# Designing a nanobody against phycocyanin subunit alpha

How does a binder cover an oily patch without stranding the charges beside it? This site on phycocyanin subunit alpha, from Geminocystaceae, mixes leucines and phenylalanines with glutamates and basic residues across helices and a loop. Burying hydrocarbon is favorable, but a polar group stripped of water needs a new partner.

The target sequence is: MKTRLSDNLKLDNLVNYYRKASTRLNAAKNLSEREHQLAVECSLFILQKFPEYEKKEQWKQVCIRDIQYFIRCITYCLVADSTEPIDNYLLNGLKELYQSLGLSFSCCISALEFLKKNNELVKSEAEEVTFYIDYLLKSLS

The starting binder, a 114-residue nanobody, is: QVQLVESGGGLVQAEGSLRLSCLVSGDTFSDYQMGWYRQAPGKQREFVARILLDGSTLYADSVRGRFTISKDNSKKTLYLQMGSLQPEDTAVYYCRLGGDELYWGQGTQVTVSS

Structure prediction before any mutation:
């Protein structure tokens, strides 16, 4: 009894670990496959919310590129099971992105909120993505 | 189980109008993110229009001002009103719902002749 209970507890911990890892990697795969679609939709959302950007030359292409960069960093975090890609690549370079691209802090927040709410992932995968988006939102505020 | 039934497609002259409908069976209509996508022959499926969870609408640049997405919760139906149709709008149009599961309709053909 005790041995089977102990073995079941160890097996349950290992199974739970693999289940969480599988969900995280599936989220990364699905998010990566939808990267361009989500970036395009997100850029349209941003333009609708901040219509003054329609007047800026090449704004749409630049915005899509930046949102793809956000999505890609989140995907790397999911694969690595770590915030390090956000810390090392996104947050360290964010000031240069704002100055180079003309995107405001408010645009970045709005883009991340869109990605959190409208990624069309299944609930368990969306929760994995939400962790990293919330991390990024907190780091920006 | 959720089923999607699209209707309203057909052949129309350029500058004409069509209204597409997507009837959703099931109990959870109001909980879904809802949208229309299309696929022209030999091309990838592309975004057309979407209703976000907060009720706001989003359109591809190519259809903005010509198409209107809407829904009727009491009829569990998603609509796409298409105006000023051009030959470039010729495609199979798909209804899509996203939530705990992702659902696609079977598609309805829209053909715009010059």
């Amino acid at each position: 009894m005790k041995t089977r209970l102990s073995d079941n507890l160890k097996l349950d911990n290992l199974v739970n670990y693999y289940r969480k890892a599988s969900t995280r990697l599936n989220a990364a795969k699905n998010l990566s496959e939808r990267e361009h679609q989500l970036a395009v939709e997100c850029s349209l959302f941003i333009l609708q919310k901040f219509p003054e950007y329609e007047k800026k030359e090449q704004w749409k292409q630049v915005c899509i590129r930046d949102i793809q960069y956000f999505i890609r960093c989140i995907t790397y975090c999911l694969v690595a099971d770590s915030t390090e890609p956000i810390d090392n690549y996104l947050l360290n370079g964010l000031k240069e992105l704002y100055q180079s691209l003309g995107l405001s802090f408010s645009c970045c927040i709005s883009a991340l909120e869109f990605l959190k709410k409208n990624n069309e992932l299944v609930k368990s995968e969306a929760e994995e993505v939400t962790f990293y988006i919330d991390y990024l939102l907190k780091s920006l505020s | 189980q959720v089923q999607l039934v699209e209707s309203g497609g057909g052949l129309v002259q350029a500058e004409g109008s069509l209204r597409l409908s997507c009837l959703v069976s099931g109990d959870t209509f109001s909980d879904y993110q809802m949208g229309w996508y299309r696929q022209a022959p030999g091309k990838q499926r592309e975004f057309v229009a979407r209703i976000l969870l907060d009720g706001s609408t989003l359109y591809a640049d190519s259809v903005r001002g010509r198409f209107t997405i809407s829904k009727d919760n009491s009829k569990k139906t998603l609509y796409l009103q298409m105006g000023s149709l051009q030959p470039e709008d010729t495609a199979v149009y798909y209804c899509r719902l996203g939530g705990d599961e992702l659902y696609w309709g079977q598609g309805t053909q829209v053909t715009v002749s010059s």

Residues are numbered sequentially along each chain, without an antibody numbering scheme. All structures and changes in binding here come from computation, not experiment.

In the starting model, binder L52 and L58 in CDR2 cover target F45 and F114. Binder R50 forms salt bridges with target E41 and E120, and R96 in CDR3 also pairs with E120. From the framework, binder Y37 hydrogen-bonds to target Q37 and E41, F47 rests on E41 and L44, and D61 pairs with K60. Each round alters the parent, meaning the best design so far.

## Round 1: L58M and Y59R

Introducing L58M and Y59R into the binder sharply decreases its predicted affinity. In CDR2, binder L58 lies against target E41, L44, F45 and F114, while Y59 only grazes L44. Methionine is more flexible than leucine and arginine adds charge, but the variant has no reliable model, and either could be responsible.

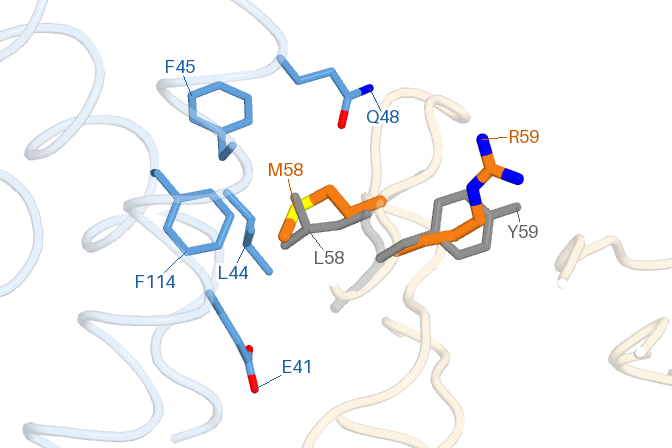
Binder L58M and Y59R near target E41, L44, F45 and F114, with old side chains gray, new ones orange and target residues blue. Only one of the repeated predictions is pictured each time, with dashes for its possible hydrogen bonds; the text counts only contacts that most of the models share.

## Round 2: L58I and G99N

If the binder acquires L58I and G99N, the complex is expected to be less stable. Isoleucine branches closer to the backbone than leucine, which may spoil the fit against target F45 and F114. Asparagine adds bulk in CDR3, where binder G99 skims target L121 and V122. No dependable pose emerges to separate these effects.

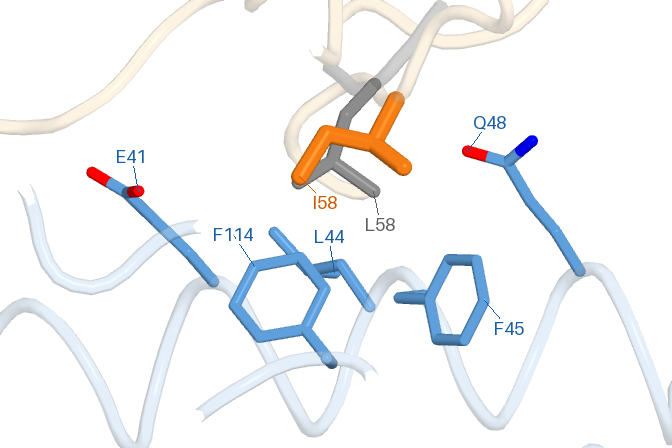
Binder L58I beside target E41, L44, F45 and F114.

## Round 3: L52V

The L52V variant is predicted to bind less tightly than the parent. Binder L52 reaches both target F45 and F114. Valine, one carbon shorter, keeps F114 and meets N118 but loses F45. Binder Q33 gains contact with target E120, which apparently cannot make up for the lost hydrophobic packing.

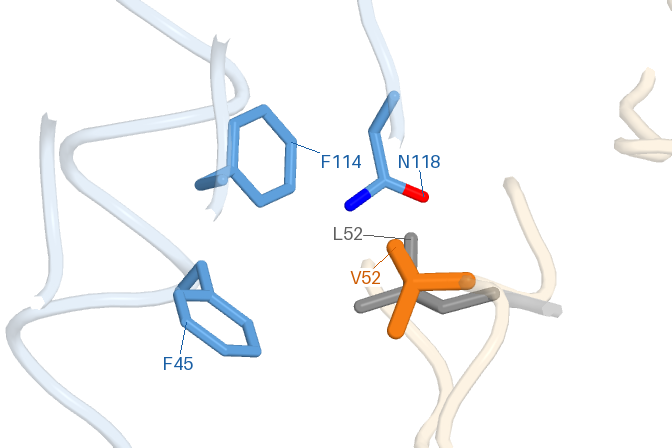
Binder L52V with target F45, F114 and N118.

## Round 4: T57H and R96N

Introducing T57H and R96N greatly lowers the computed affinity. In the parent, the backbone of binder T57 hydrogen-bonds to target Q48, and R96 pairs with target E120 despite sitting near the like charge of target R34. Neutral asparagine cannot form that salt bridge, though histidine may also interfere, and the variant's placement is uncertain.

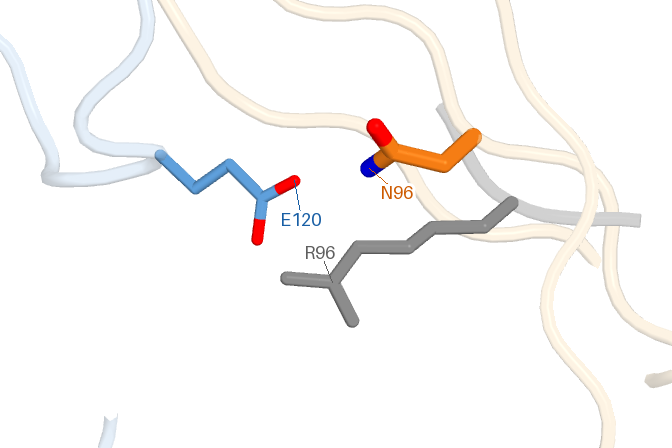
Binder R96N beside target E120.

## Round 5: Q33H and L58P

With Q33H and L58P, the complex is predicted to be far less stable. Binder Q33, in CDR1, hydrogen-bonds to the backbone of target K117, a bond that histidine may not reproduce. Proline at 58 shortens the side chain and constrains the backbone. Without a trustworthy structure, neither can be singled out.

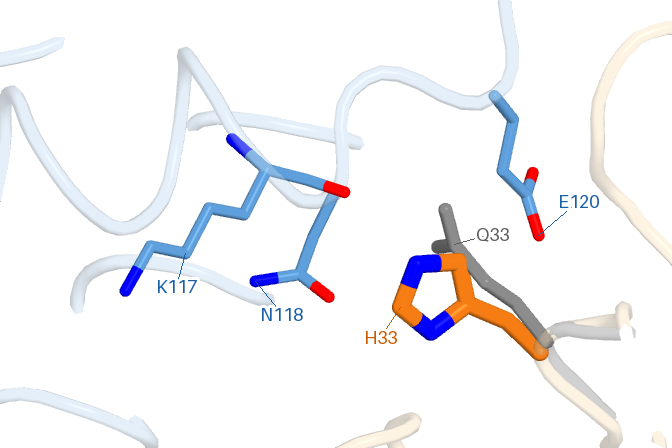
Binder Q33H, overlaid on the parent's pose, with target K117, N118 and E120.

## Round 6: R96L

The R96L variant is expected to bind much less tightly than the parent, and it cannot be placed with confidence. Leucine removes both the repulsion from target R34 and the salt bridge to E120. Together with round 4, this suggests that the attraction outweighs the repulsion.

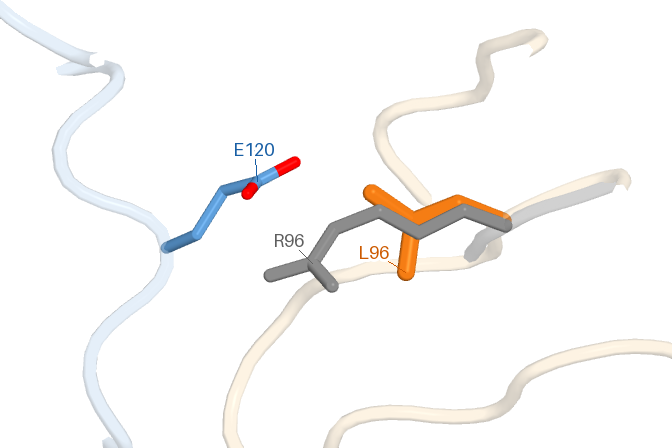
Binder R96L, overlaid on the parent's pose, near target E120.

## Round 7: L58Y

Introducing L58Y alone causes a large drop in predicted affinity. Tyrosine might seem a natural partner for target F45 and F114, yet no reliable pose results. The space that binder L58 fills between these rings, L44 and E41 may not admit a longer, rigid side chain.

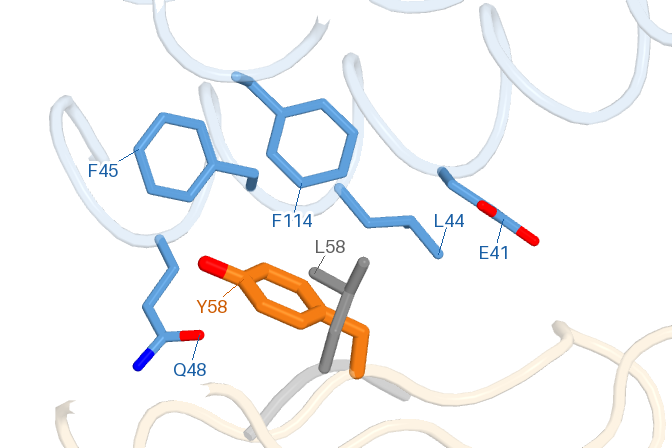
Binder L58Y among target E41, L44, F45 and F114.

## Round 8: L58N

Assuming the binder acquires L58N, the modelled complex is much less stable, again with no well-defined pose. Asparagine is roughly leucine's shape, but its amide needs hydrogen bonds that target L44, F45 and F114 are poorly equipped to supply. Position 58 therefore seems to require both fit and hydrophobicity.

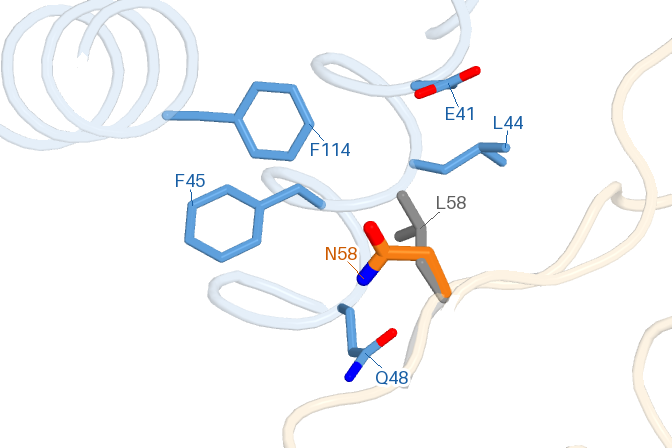
Binder L58N, overlaid on the parent's pose, with target E41, L44, F45 and F114.

## Round 9: L53I and T57S

The variant with L53I and T57S is predicted to bind more tightly than the parent. In CDR2, binder L53 only brushes target K117 and N118, whereas I53 packs against K117 and hydrogen-bonds through its backbone to N118. S57 loses threonine's backbone bond to target Q48.

Elsewhere, binder Q33 trades its bond to target K117 for packing against E120, and R96 loses its packing there while keeping the salt bridge. A closer fit at 53 plausibly explains the gain, but neither substitution is tested alone. Both pass into the new parent.

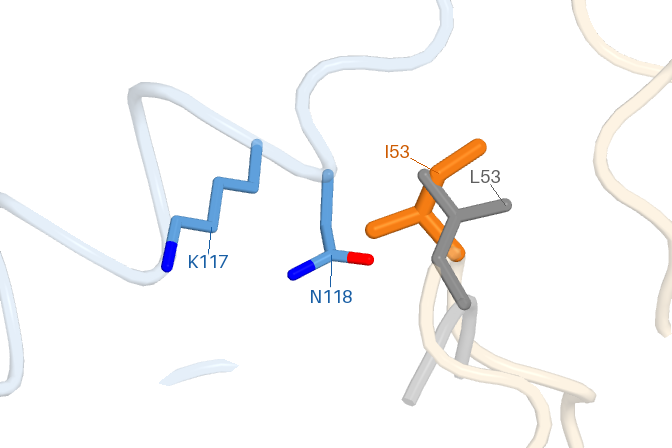
Binder L53I with target K117 and N118.

## Round 10: E101G

Introducing E101G increases the predicted affinity. In CDR3, binder E101 makes only slight contact with target R34, and G101 equally slight contact with V122. Binder S57 recovers the backbone bond to target Q48, while R50 loses its salt bridge to E120.

These contacts do not readily explain the gain. Glycine may let CDR3 settle against the target loop, or removing a negative charge may ease the approach to an acidic surface. E101G is carried forward.

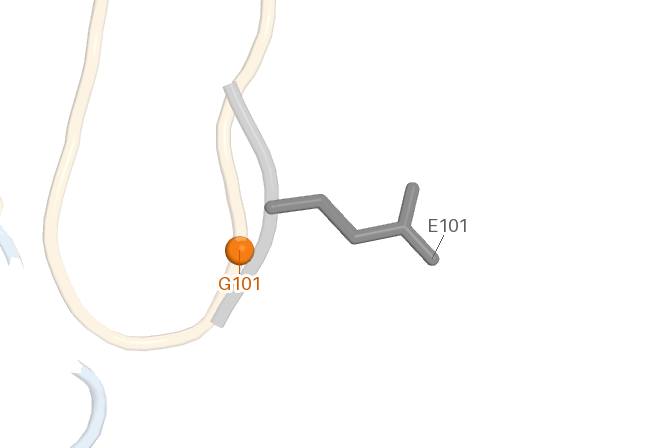
Binder E101G, with the earlier binder overlaid on the new pose and no target residue near enough to draw.

## Round 11: L58Q and G99D

If the binder acquires L58Q and G99D, the complex is expected to be far less stable. In the current parent, binder G99 forms backbone-to-backbone hydrogen bonds with target E120 and V122. Aspartate could crowd that pairing and repel E120, while glutamine puts a polar group on the hydrophobic patch. Either might explain why no credible pose appears.

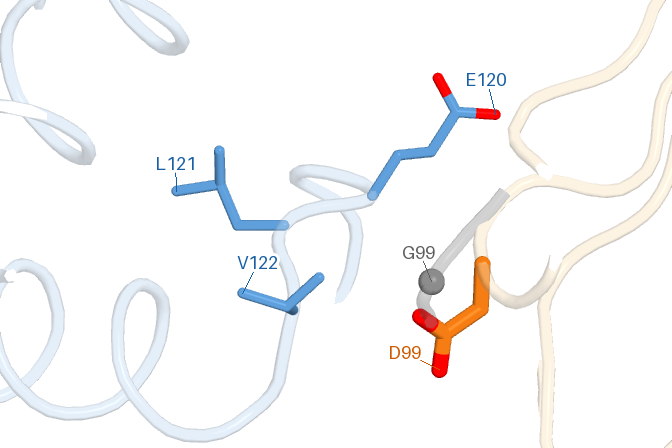
Binder G99D, overlaid on the parent's pose, with target E120, L121 and V122.

## Round 12: Q33S and D100W

The variant with Q33S and D100W is predicted to bind far less tightly than the parent. Binder Q33 lies against target N118 and E120 and hydrogen-bonds to the E120 backbone, but the shorter serine hardly reaches N118. In CDR3, W100 only skims target E120, L121 and V122, adding little to aspartate's glancing contact with V122.

Binder R50 regains its salt bridge to target E120, but both R50 and L52 lose hold of N118. The pair seems to loosen the grip on this loop.

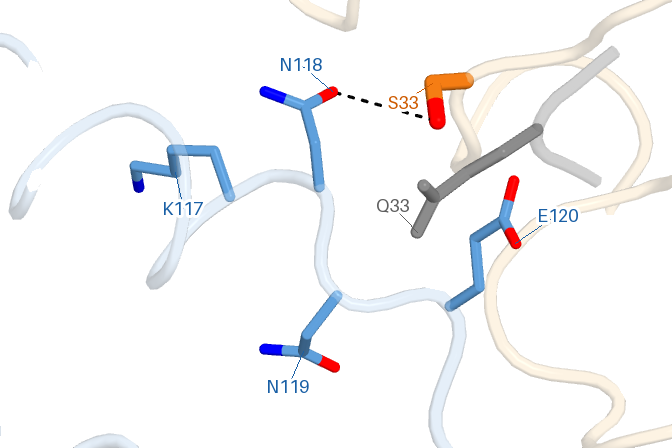
Binder Q33S beside target K117, N118, N119 and E120.

## Round 13: L52H

Introducing L52H steeply reduces the computed affinity and leaves the binding geometry unresolved. Binder L52 now contacts target F45, F114 and N118. Histidine's flat, polar ring probably covers the phenylalanines poorly. As with valine, the position appears to need leucine's nonpolar reach.

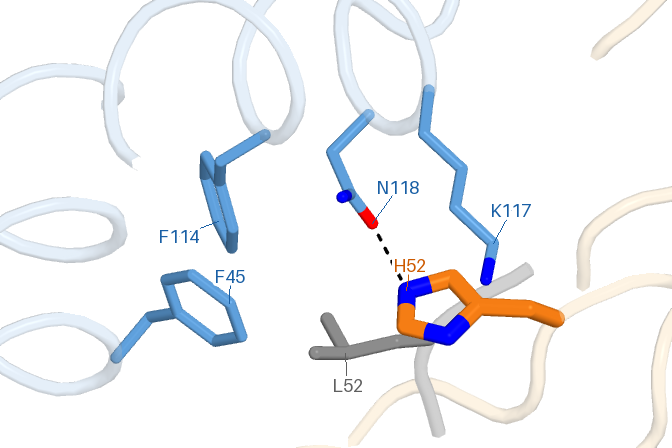
Binder L52H with target F45, F114, K117 and N118.

## Round 14: Q33R and D100E

With Q33R and D100E, the modelled complex is much less stable. Binder R33 touches target E120 without forming a salt bridge, and gives up glutamine's hydrogen bond and N118 contact. E100 merely grazes target V122 and K123. Binder R50 again pairs with E120, so that bridge is evidently no guarantee of improvement. Losing Q33 is a plausible cause, though D100E may contribute.

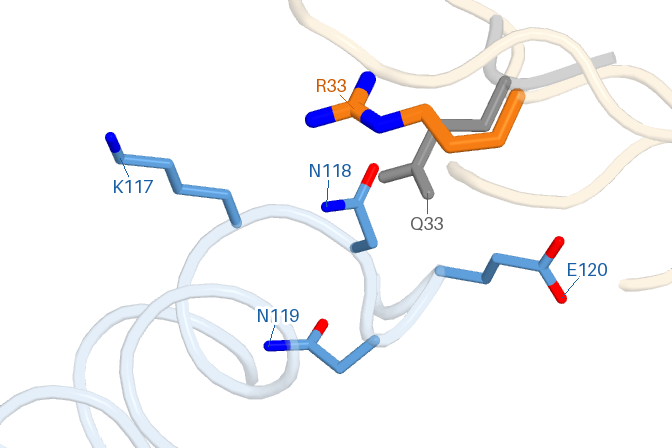
Binder Q33R beside target K117, N118, N119 and E120.

## Round 15: L52F and I53Q

The variant with L52F and I53Q is expected to bind much more weakly than the parent. Phenylalanine at 52 may be too bulky against target F45 and F114, and glutamine at 53 may lose isoleucine's packing on K117. No convincing model distinguishes these possibilities.

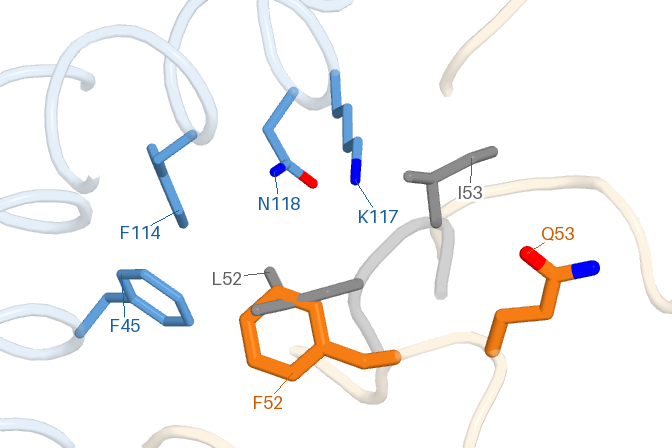
Binder L52F and I53Q with target F45, F114, K117 and N118.

## Round 16: R50N

Introducing R50N strongly decreases the predicted affinity. From CDR2, binder R50 forms a salt bridge with helical target E41, hydrogen-bonds to the N118 backbone, and lies against N118 and E120. Asparagine manages only a hydrogen bond to E41. Binder I53 also loses target K117, and G99 its bond to V122. Arginine's length and charge apparently let it engage helix and loop at once.

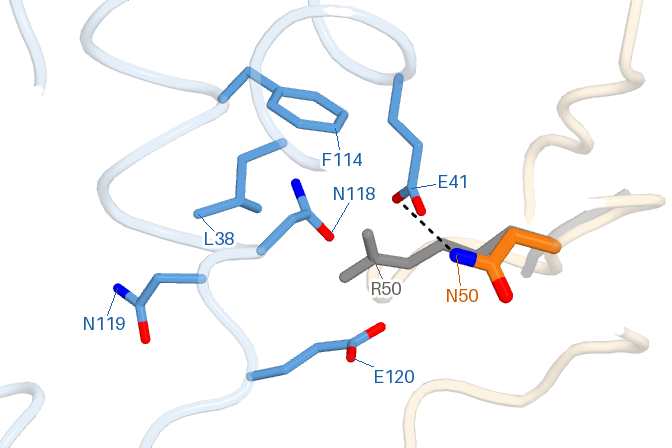
Binder R50N with target E41, F114, N118 and E120.

## What this target asks of a binder

The best design carries L53I, T57S and E101G. It is predicted to bind far better than the start, and its interface is modelled with confidence.

Its sequence is: QVQLVESGGGLVQAEGSLRLSCLVSGDTFSDYQMGWYRQAPGKQREFVARILIDGSSLYADSVRGRFTISKDNSKKTLYLQMGSLQPEDTAVYYCRLGGDGLYWGQGTQVTVSS

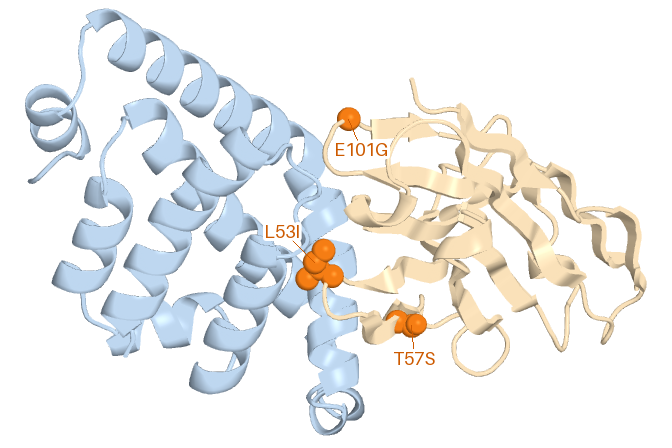
The final complex, with the target pale blue, the binder pale orange and side chains that differ from the start as orange spheres.

The predictions favor leucine at binder positions 52 and 58, covering target F45 and F114. They also favor arginine at 50, linking target E41 to the N118 backbone, and at 96, pairing with E120. The framework contacts of binder Y37, F47 and D61 persist but are untested.

Along target K117 to V122, the preferred models rely on close packing and backbone hydrogen bonds from binder Q33, I53 and G99, although these positions are only changed alongside others. S57 accompanies I53, and glycine is favored over glutamate at 101.

The computed results argue against polar, aromatic or shorter replacements for the two leucines, and against neutralizing either arginine. A large or charged side chain placed near the target loop seems to offer little unless it finds a real partner there.